Side chains at the interface of a nanobody and a bacterial reductase

The target was a 3-oxoacyl-[acyl-carrier protein] reductase from Alphaproteobacteria, possibly just one domain of it: MALTHASAAPLTPFEAVGATITMHRADIRKPEDVAGVFDTVAASHGRAPDCVVANAGINVPPGPMASFPDERFRDLVEVNIVGAFNVLKAAAANVADGGTIIGLTTSLVRVAAPGLGPYSATKAAVECLLRSMSKELAGRKVRVNGVAPGPVDTDLFRSGKDEAAIQRSAAMNPFNRVGAPQEVAEVVSFLASDKASWVHGQIVQPNGGLV

The starting binder was a nanobody of 126 residues: QVQLVESGGGLVQAGGSLRLSCAASGNIYGLNSVGWYRQTPGSQRELVATIARIGPGRAGNTNYVDSVKGRFTISGDNAKNTVYLQMSSLKPEDTAVYYCNLLQLGMDGLPDEEYWGQGTQVTVSS

The two are predicted to dock like this:
Amino acid sequence: MALTHASAAPLTPFEAVGATITMHRADIRKPEDVAGVFDTVAASHGRAPDCVVANAGINVPPGPMASFPDERFRDLVEVNIVGAFNVLKAAAANVADGGTIIGLTTSLVRVAAPGLGPYSATKAAVECLLRSMSKELAGRKVRVNGVAPGPVDTDLFRSGKDEAAIQRSAAMNPFNRVGAPQEVAEVVSFLASDKASWVHGQIVQPNGGLV
Amino acid sequence: QVQLVESGGGLVQAGGSLRLSCAASGNIYGLNSVGWYRQTPGSQRELVATIARIGPGRAGNTNYVDSVKGRFTISGDNAKNTVYLQMSSLKPEDTAVYYCNLLQLGMDGLPDEEYWGQGTQVTVSS
């Protein structure tokens, strides 16, 4: 499992029988840094990874399309599109035959909220890459899927908020609560497991019915 | 950069009704929540009711503090960018300054921005 540059959201480790989970920081805009992560994994384990989780990106302040700052959008593209491309390219080259690749995106792709278009577009690009890769890697029996969470109750989500603000965020979805990190981690664990042998090329949205 | 203007307060007899309005203007983006708070002198502001706003024409859940459930209703008119608090069966205990609050929410955990109106007085006489 690779944890990318600028990600502040901690993922709860998940368990799978026979799995080794490692987390790495890299500047994913730099292909050589991404290659270095996979080289380290190969050296440490003596074999190709059987599951790669790509969880990388930045967010920026929202804004209207008509006046969205050019440099802010270019920053999004460099990390969220170019960076994700670098990670997925390396994952496709390095994952073991019969393995799996999981990309984390966002339910915001489908929420279509005003002011979030530039960010959401970069995550939609990742979903497109994942779906295309799924067709290419099927011959190696590598499953490729995406996970597009809604809001998750993490230390970062809670930062600067009191309980009233947290509840107001929770009210966005029908269950009137924010998802737990383990609820997303269980979806990732399922997709990484043999129980998901017929789940391929899908974007799964653990979002409590937000969309 | 967001401005909130409350209106509709005033003096009313116990058992009566008032409708408060919160007109919002400025750069309102993303997912947001509009809330009504109230405050009496010497006390902290108390959250009364909230409405989640997912985008134009889409609303999430509403929530209320127990003391107003069944008496107050929060609703929105996204075309006017206005949120209402319909207050019925008013009690002297509801006497307070009522403040509109807008919370802009980041779903990725980025810092949220919070805005307050100037407040409108509600006085319920016995």

Numbering runs sequentially along each chain and follows no antibody scheme. Every structure and every effect on binding that I describe was computed, and none was measured.

Let us begin with the site. A target helix carrying Arg168, Ala171 and Met172 lay against all three of the binder's CDR loops, and the binder's framework reached Asn173 and Asn176 just beyond it. CDR1 also met proline-rich target loops around Pro62 and Pro114, while CDR3 extended to the target's Asn59 and Leu108. Each mutant carried one substitution in the binder and was compared with the parent, meaning the best design up to that point.

1. For tyrosine 29 to isoleucine, the predicted effect on binding to the target was favorable. The tyrosine, in CDR1, had lain across the target's Pro62, Gly63, Pro64 and Gly115. Isoleucine kept Pro62 and reached Leu116, which the binder's Leu31 now touched too, and the binder's Pro111 came against the target's Ala165. A compact, branched hydrocarbon may have suited these nonpolar loops better than a long aromatic ring. This mutant became the parent.

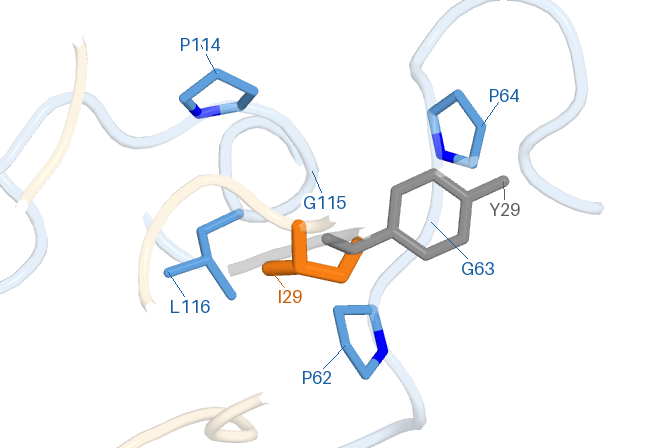
Tyrosine 29 to isoleucine near the target's Pro62, Gly63, Pro64 and Leu116, with the old side chain in gray, the new one in orange and target residues in blue. In every panel, a dashed line is a polar contact in that particular model; a bond that most other predictions lack is treated as absent in the text.

2. It would seem that serine 33 to glutamine left predicted affinity far lower. This CDR1 serine had rested against the target's Arg168, hydrogen bonding to it through both backbone and side chain. The mutant could not be placed reliably on the target, so there were no new contacts to interpret. Glutamine can also form hydrogen bonds, but I suspect it was too long for the space. Ser33 stayed.

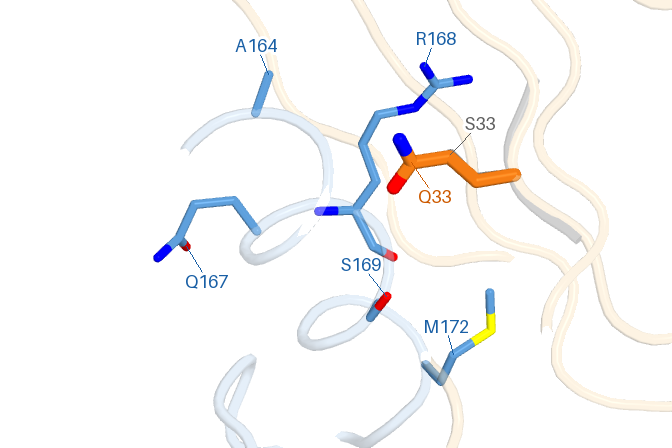
Serine 33 to glutamine, laid onto the parent's pose, near the target's Arg168, Ser169 and Met172.

3. Modeling suggested that, on changing alanine 52 to methionine, the binder lost much of its affinity. The alanine's methyl group, in CDR2, had sat against the target's Ala171 and Met172, and no convincing complex emerged with methionine. Both side chains are nonpolar, so size was the likely difficulty, with a longer one holding the binder off the helix. The parent was kept.

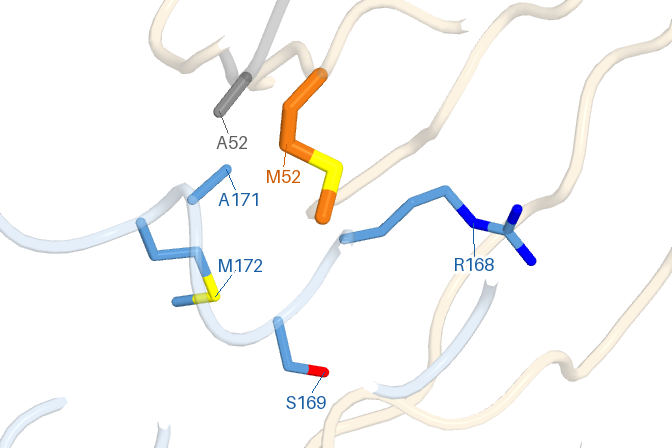
Alanine 52 to methionine beside the target's Ala171 and Met172.

4. For arginine 58 to glutamate, the prediction was essentially no effect. In the parent, this CDR2 arginine only grazed the target's Leu210 and Val211. Glutamate made no lasting contact, while the binder's Ile29 picked up the target's Gly115. Tolerance of a charge reversal suggested that the position contributed little here. The substitution was not carried forward.

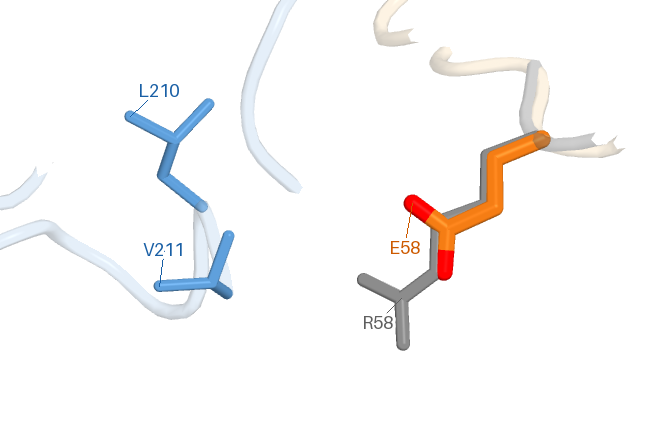
Arginine 58 to glutamate near the target's Leu210 and Val211.

5. Aspartate 112 to serine appeared to leave predicted affinity lower. The aspartate, in CDR3, had merely brushed the target's Pro62. Serine found no stable partner, and the binder's Ile54 lost its contact with the target's Leu210. These small changes did not explain the result well, though removing a negative charge near the target's Lys161 may have mattered. Asp112 was retained.

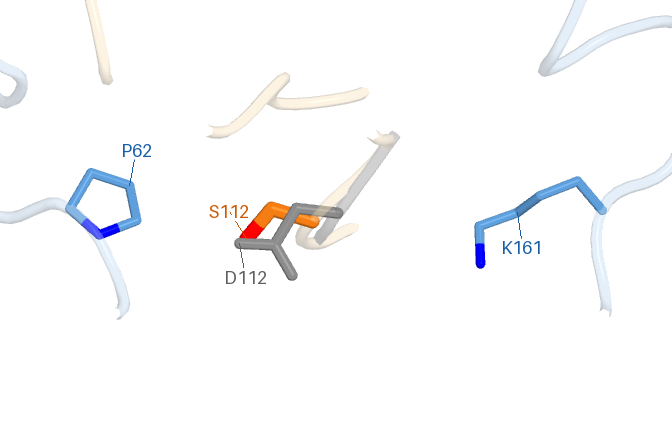
Aspartate 112 to serine with the target's Pro62 and Lys161.

6. In the model, changing glycine 35 to threonine cost the binder a great deal of affinity. The glycine, at the end of CDR1, had been just within reach of the target's Arg168, and the mutant had no dependable binding mode. A residue can be useful for the room it leaves, and threonine's branched side chain plausibly took space that the arginine needed. The glycine stayed.

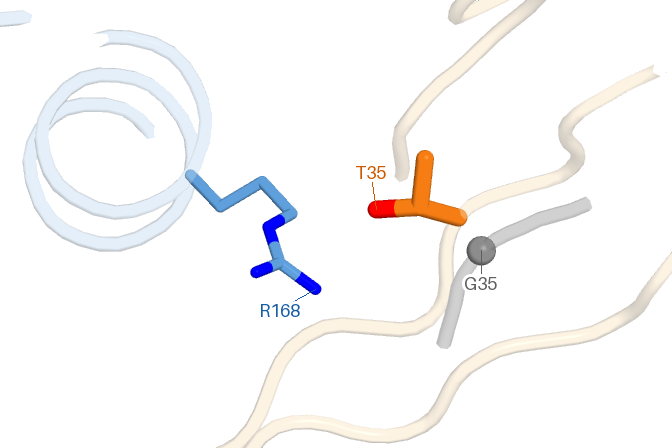
Glycine 35 to threonine beside the target's Arg168.

7. Leucine 31 to proline came out as favorable for predicted binding. This CDR1 leucine had touched the target's Leu116 and Met172, and proline kept Met172. Around it, the binder's Ile29 exchanged the target's Leu116 for Gly63 and Gly115. The binder's Met107 gave up packing against the target's Asn59 and Val60 but gained a backbone hydrogen bond to Asn59. Proline restricts the backbone, so it may have steadied CDR1 in a shape that let neighboring residues settle. This mutant became the parent.

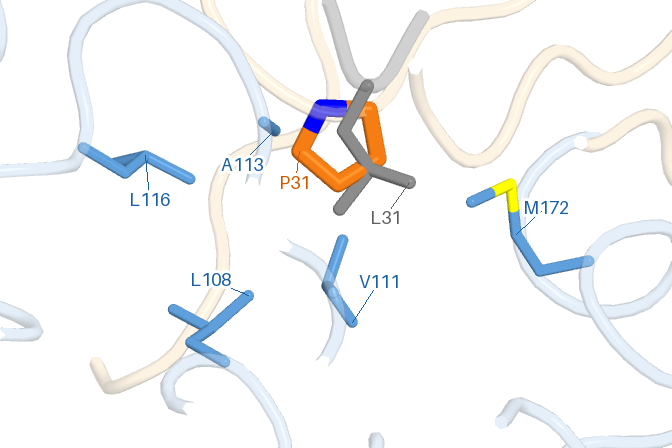
Leucine 31 to proline among the target's Ala113, Leu116 and Met172.

8. It seemed that leucine 110 to threonine left modeled affinity lower. The leucine, in CDR3, had covered the target's Asn59, Val60 and Pro62, whereas threonine lay against Phe157. The binder's Met107 shifted from the target's Pro151 toward Pro62 and Leu116, and both it and the binder's Asp108 lost their backbone hydrogen bonds to Asn59. A new hydrogen bond from the binder's Asn61 to the backbone of the target's Pro174 evidently did not compensate. I inferred that leucine's larger nonpolar surface had helped hold CDR3 in place. Leu110 remained.

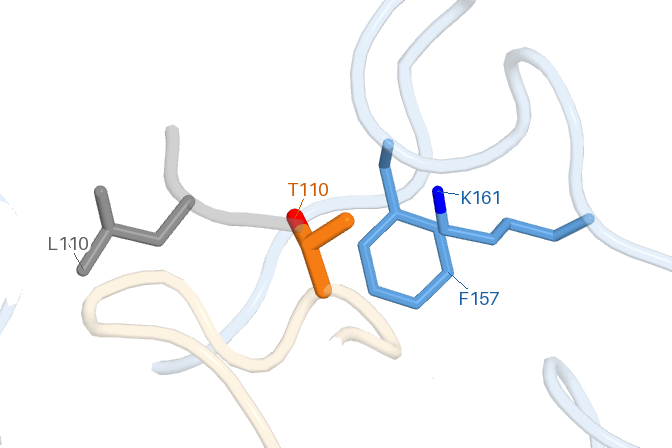
Leucine 110 to threonine, with the parent laid onto the mutant's pose, near the target's Phe157 and Lys161.

9. Modeling suggested that, with asparagine 101 changed to tyrosine, the binder lost affinity heavily. At the base of CDR3, the asparagine had hydrogen bonded to the target's Arg168 through both backbone and side chain. The mutant gave no trustworthy complex. A bulky ring probably could not reproduce the close fit of a short amide, even with a hydroxyl at its tip. The parent stood.

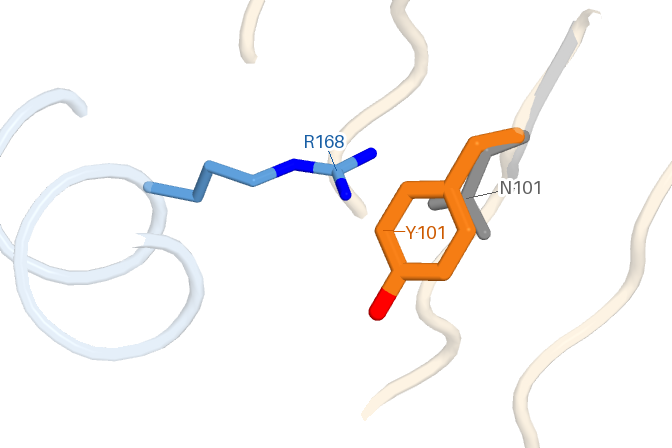
Asparagine 101 to tyrosine, placed on the parent's pose, next to the target's Arg168.

10. For methionine 107 to tryptophan, the computed effect on binding was favorable. The methionine, in CDR3, had contacted the target's Leu108 and Pro151, with its backbone hydrogen bonded to Asn59. Tryptophan preserved all of this and also reached the target's Val111 and Leu210. The broad indole ring apparently filled a hydrophobic recess that methionine had only partly occupied. This mutant became the parent.

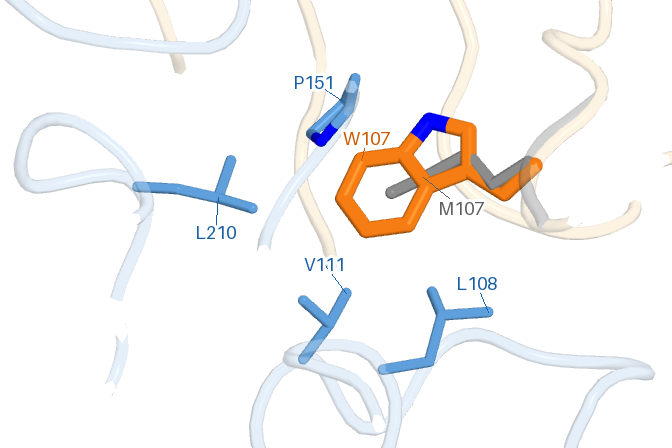
Methionine 107 to tryptophan among the target's Leu108, Val111, Pro151 and Leu210.

11. Glycine 55 to valine seemed to leave predicted affinity about where it was. This CDR2 glycine had no persistent contact with the target. Valine touched the target's Val111 and Ala113, and the binder's Arg58 gained a hydrogen bond to the backbone of the target's Leu210. The contacts alone did not explain the flat result; perhaps losing glycine's backbone freedom offset them. The substitution was not kept.

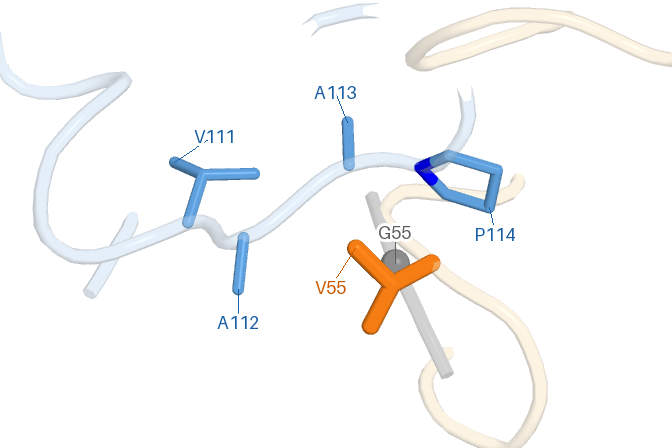
Glycine 55 to valine near the target's Val111 and Ala113.

12. The calculations indicated that, on going from aspartate 108 to valine, the binder lost affinity. This CDR3 aspartate had hydrogen bonded to the target's Thr106 and Tyr119, lain against the latter, and bonded to Asn59 through its backbone. Valine only skimmed Asn59 and Tyr119. The binder's Trp107 gained the target's Gly150, and its Leu110 slid from the target's Pro62 to Pro61. The likeliest cost was leaving the target's hydroxyl groups without their carboxylate partner. Asp108 stayed.

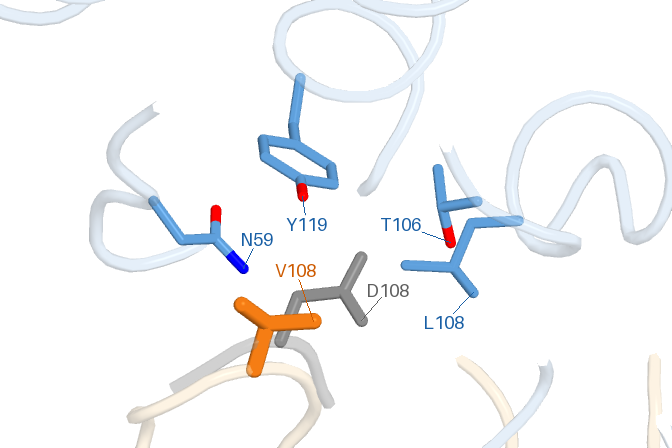
Aspartate 108 to valine with the target's Asn59, Thr106 and Tyr119.

13. For isoleucine 29 to tyrosine, which restored the starting residue, the prediction was unfavorable. Tyrosine kept the isoleucine's contacts with the target's Pro62, Gly63 and Gly115, and added Pro64 and Pro114. However, the binder's Asn27, Pro31 and Leu110 lost their contacts with the target's Pro64, Ala113 and Pro62, respectively. The ring seemed to gain surface at its neighbors' expense, and the preference matched that of the first mutant. Ile29 was retained.

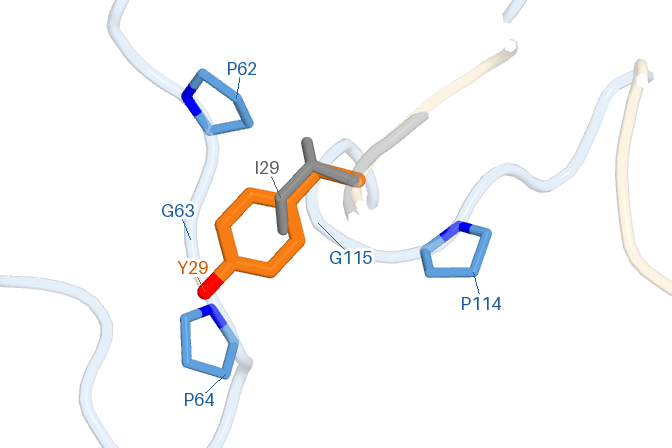
Isoleucine 29 to tyrosine beside the target's Pro62, Pro64, Pro114 and Gly115.

14. It would seem that asparagine 101 to arginine left computed affinity much lower. In place of the asparagine's hydrogen bonds to the target's Arg168, there was no credible docked arrangement. Positive charge beside another arginine may have hurt, but since neutral tyrosine also fared badly, bulk or loss of the amide was the more general explanation. The parent was unchanged.

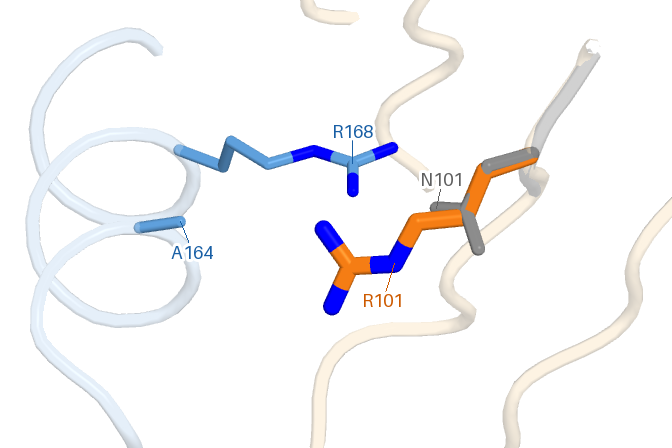
Asparagine 101 to arginine, laid onto the parent's pose, near the target's Ala164 and Arg168.

15. Modeling suggested that, upon changing aspartate 108 to glutamate, the binder retained its affinity. Glutamate kept the hydrogen bonds to the target's Thr106 and Tyr119 and still lay against Tyr119, although the backbone bond to Asn59 was lost. Set beside the valine mutant, this pointed to the carboxylate as the important feature, with some latitude in length. The parent kept its aspartate.

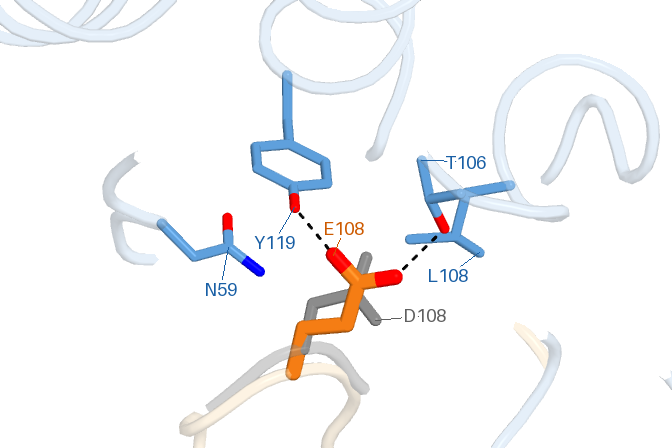
Aspartate 108 to glutamate with the target's Asn59, Thr106 and Tyr119.

16. Leucine 105 to phenylalanine was predicted to be strongly unfavorable for binding. The leucine, in CDR3, had rested on the target's Ser169 and Met172. Phenylalanine kept these and added Arg168, while the binder's Gly109 gained a backbone hydrogen bond to Ser169 and its Leu110 reached the target's Phe157. But the binder's Trp107 lost the target's Pro151 and Leu210, and its backbone bond to Asn59 gave way to simple contact. The larger ring probably displaced the loop and partly unseated the tryptophan. Leu105 remained.

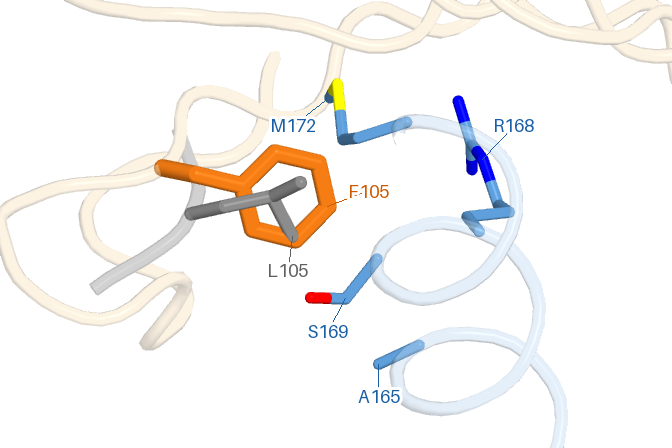
Leucine 105 to phenylalanine against the target's Arg168, Ser169 and Met172.

17. Asparagine 101 to leucine appeared to leave predicted affinity far lower. The model could not settle on a complex for this mutant. Leucine is close to asparagine in shape, but its side chain cannot hydrogen bond to the target's Arg168. Together with tyrosine and arginine, it suggested that the position needed both small size and suitable polarity. Asn101 was kept.

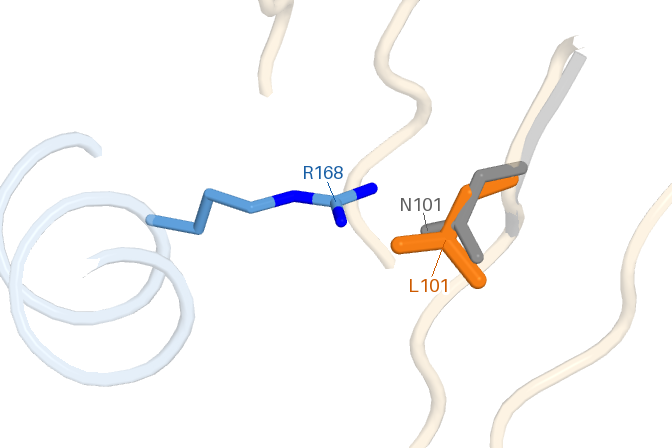
Asparagine 101 to leucine, placed on the parent's pose, beside the target's Arg168.

The best design overall thus carried tyrosine 29 to isoleucine, leucine 31 to proline and methionine 107 to tryptophan. It was predicted to bind far better than the starting nanobody, although confidence in its modeled interface was only moderate.

Its sequence was: QVQLVESGGGLVQAGGSLRLSCAASGNIIGPNSVGWYRQTPGSQRELVATIARIGPGRAGNTNYVDSVKGRFTISGDNAKNTVYLQMSSLKPEDTAVYYCNLLQLGWDGLPDEEYWGQGTQVTVSS

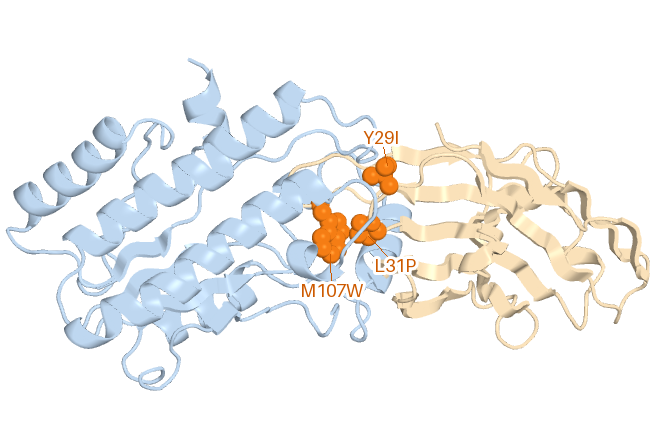
The whole final complex, with the target in pale blue, the binder in pale orange and the side chains that differ from the start as orange spheres.

So what does this target want from a binder? The predictions favored a close, polar fit around the target's Arg168, with the binder's Ser33 and Asn101 supplying hydrogen bonds and its Gly35 leaving room. Along the same helix, they favored a small alanine at binder position 52 and leucine at 105. The binder's Asn61 and Asn63 hydrogen bonded to the target just past this helix, but were never varied.

In CDR3, the predictions favored tryptophan at 107 for the hydrophobic recess, a carboxylate at 108 for the target's Thr106 and Tyr119, and leucine at 110 against the target's Val60 and Pro62. They also favored aspartate at 112, which formed a salt bridge with the target's Lys161 in the final model. In CDR1, they preferred isoleucine at 29 and proline at 31, while binder positions 55 and 58 tolerated the changes tried.

Above all, the predictions argued against adding bulk along the Arg168 helix, replacing the polar side chains at binder positions 101 and 108 with hydrocarbons, and gaining contacts at one position by dislodging its neighbors.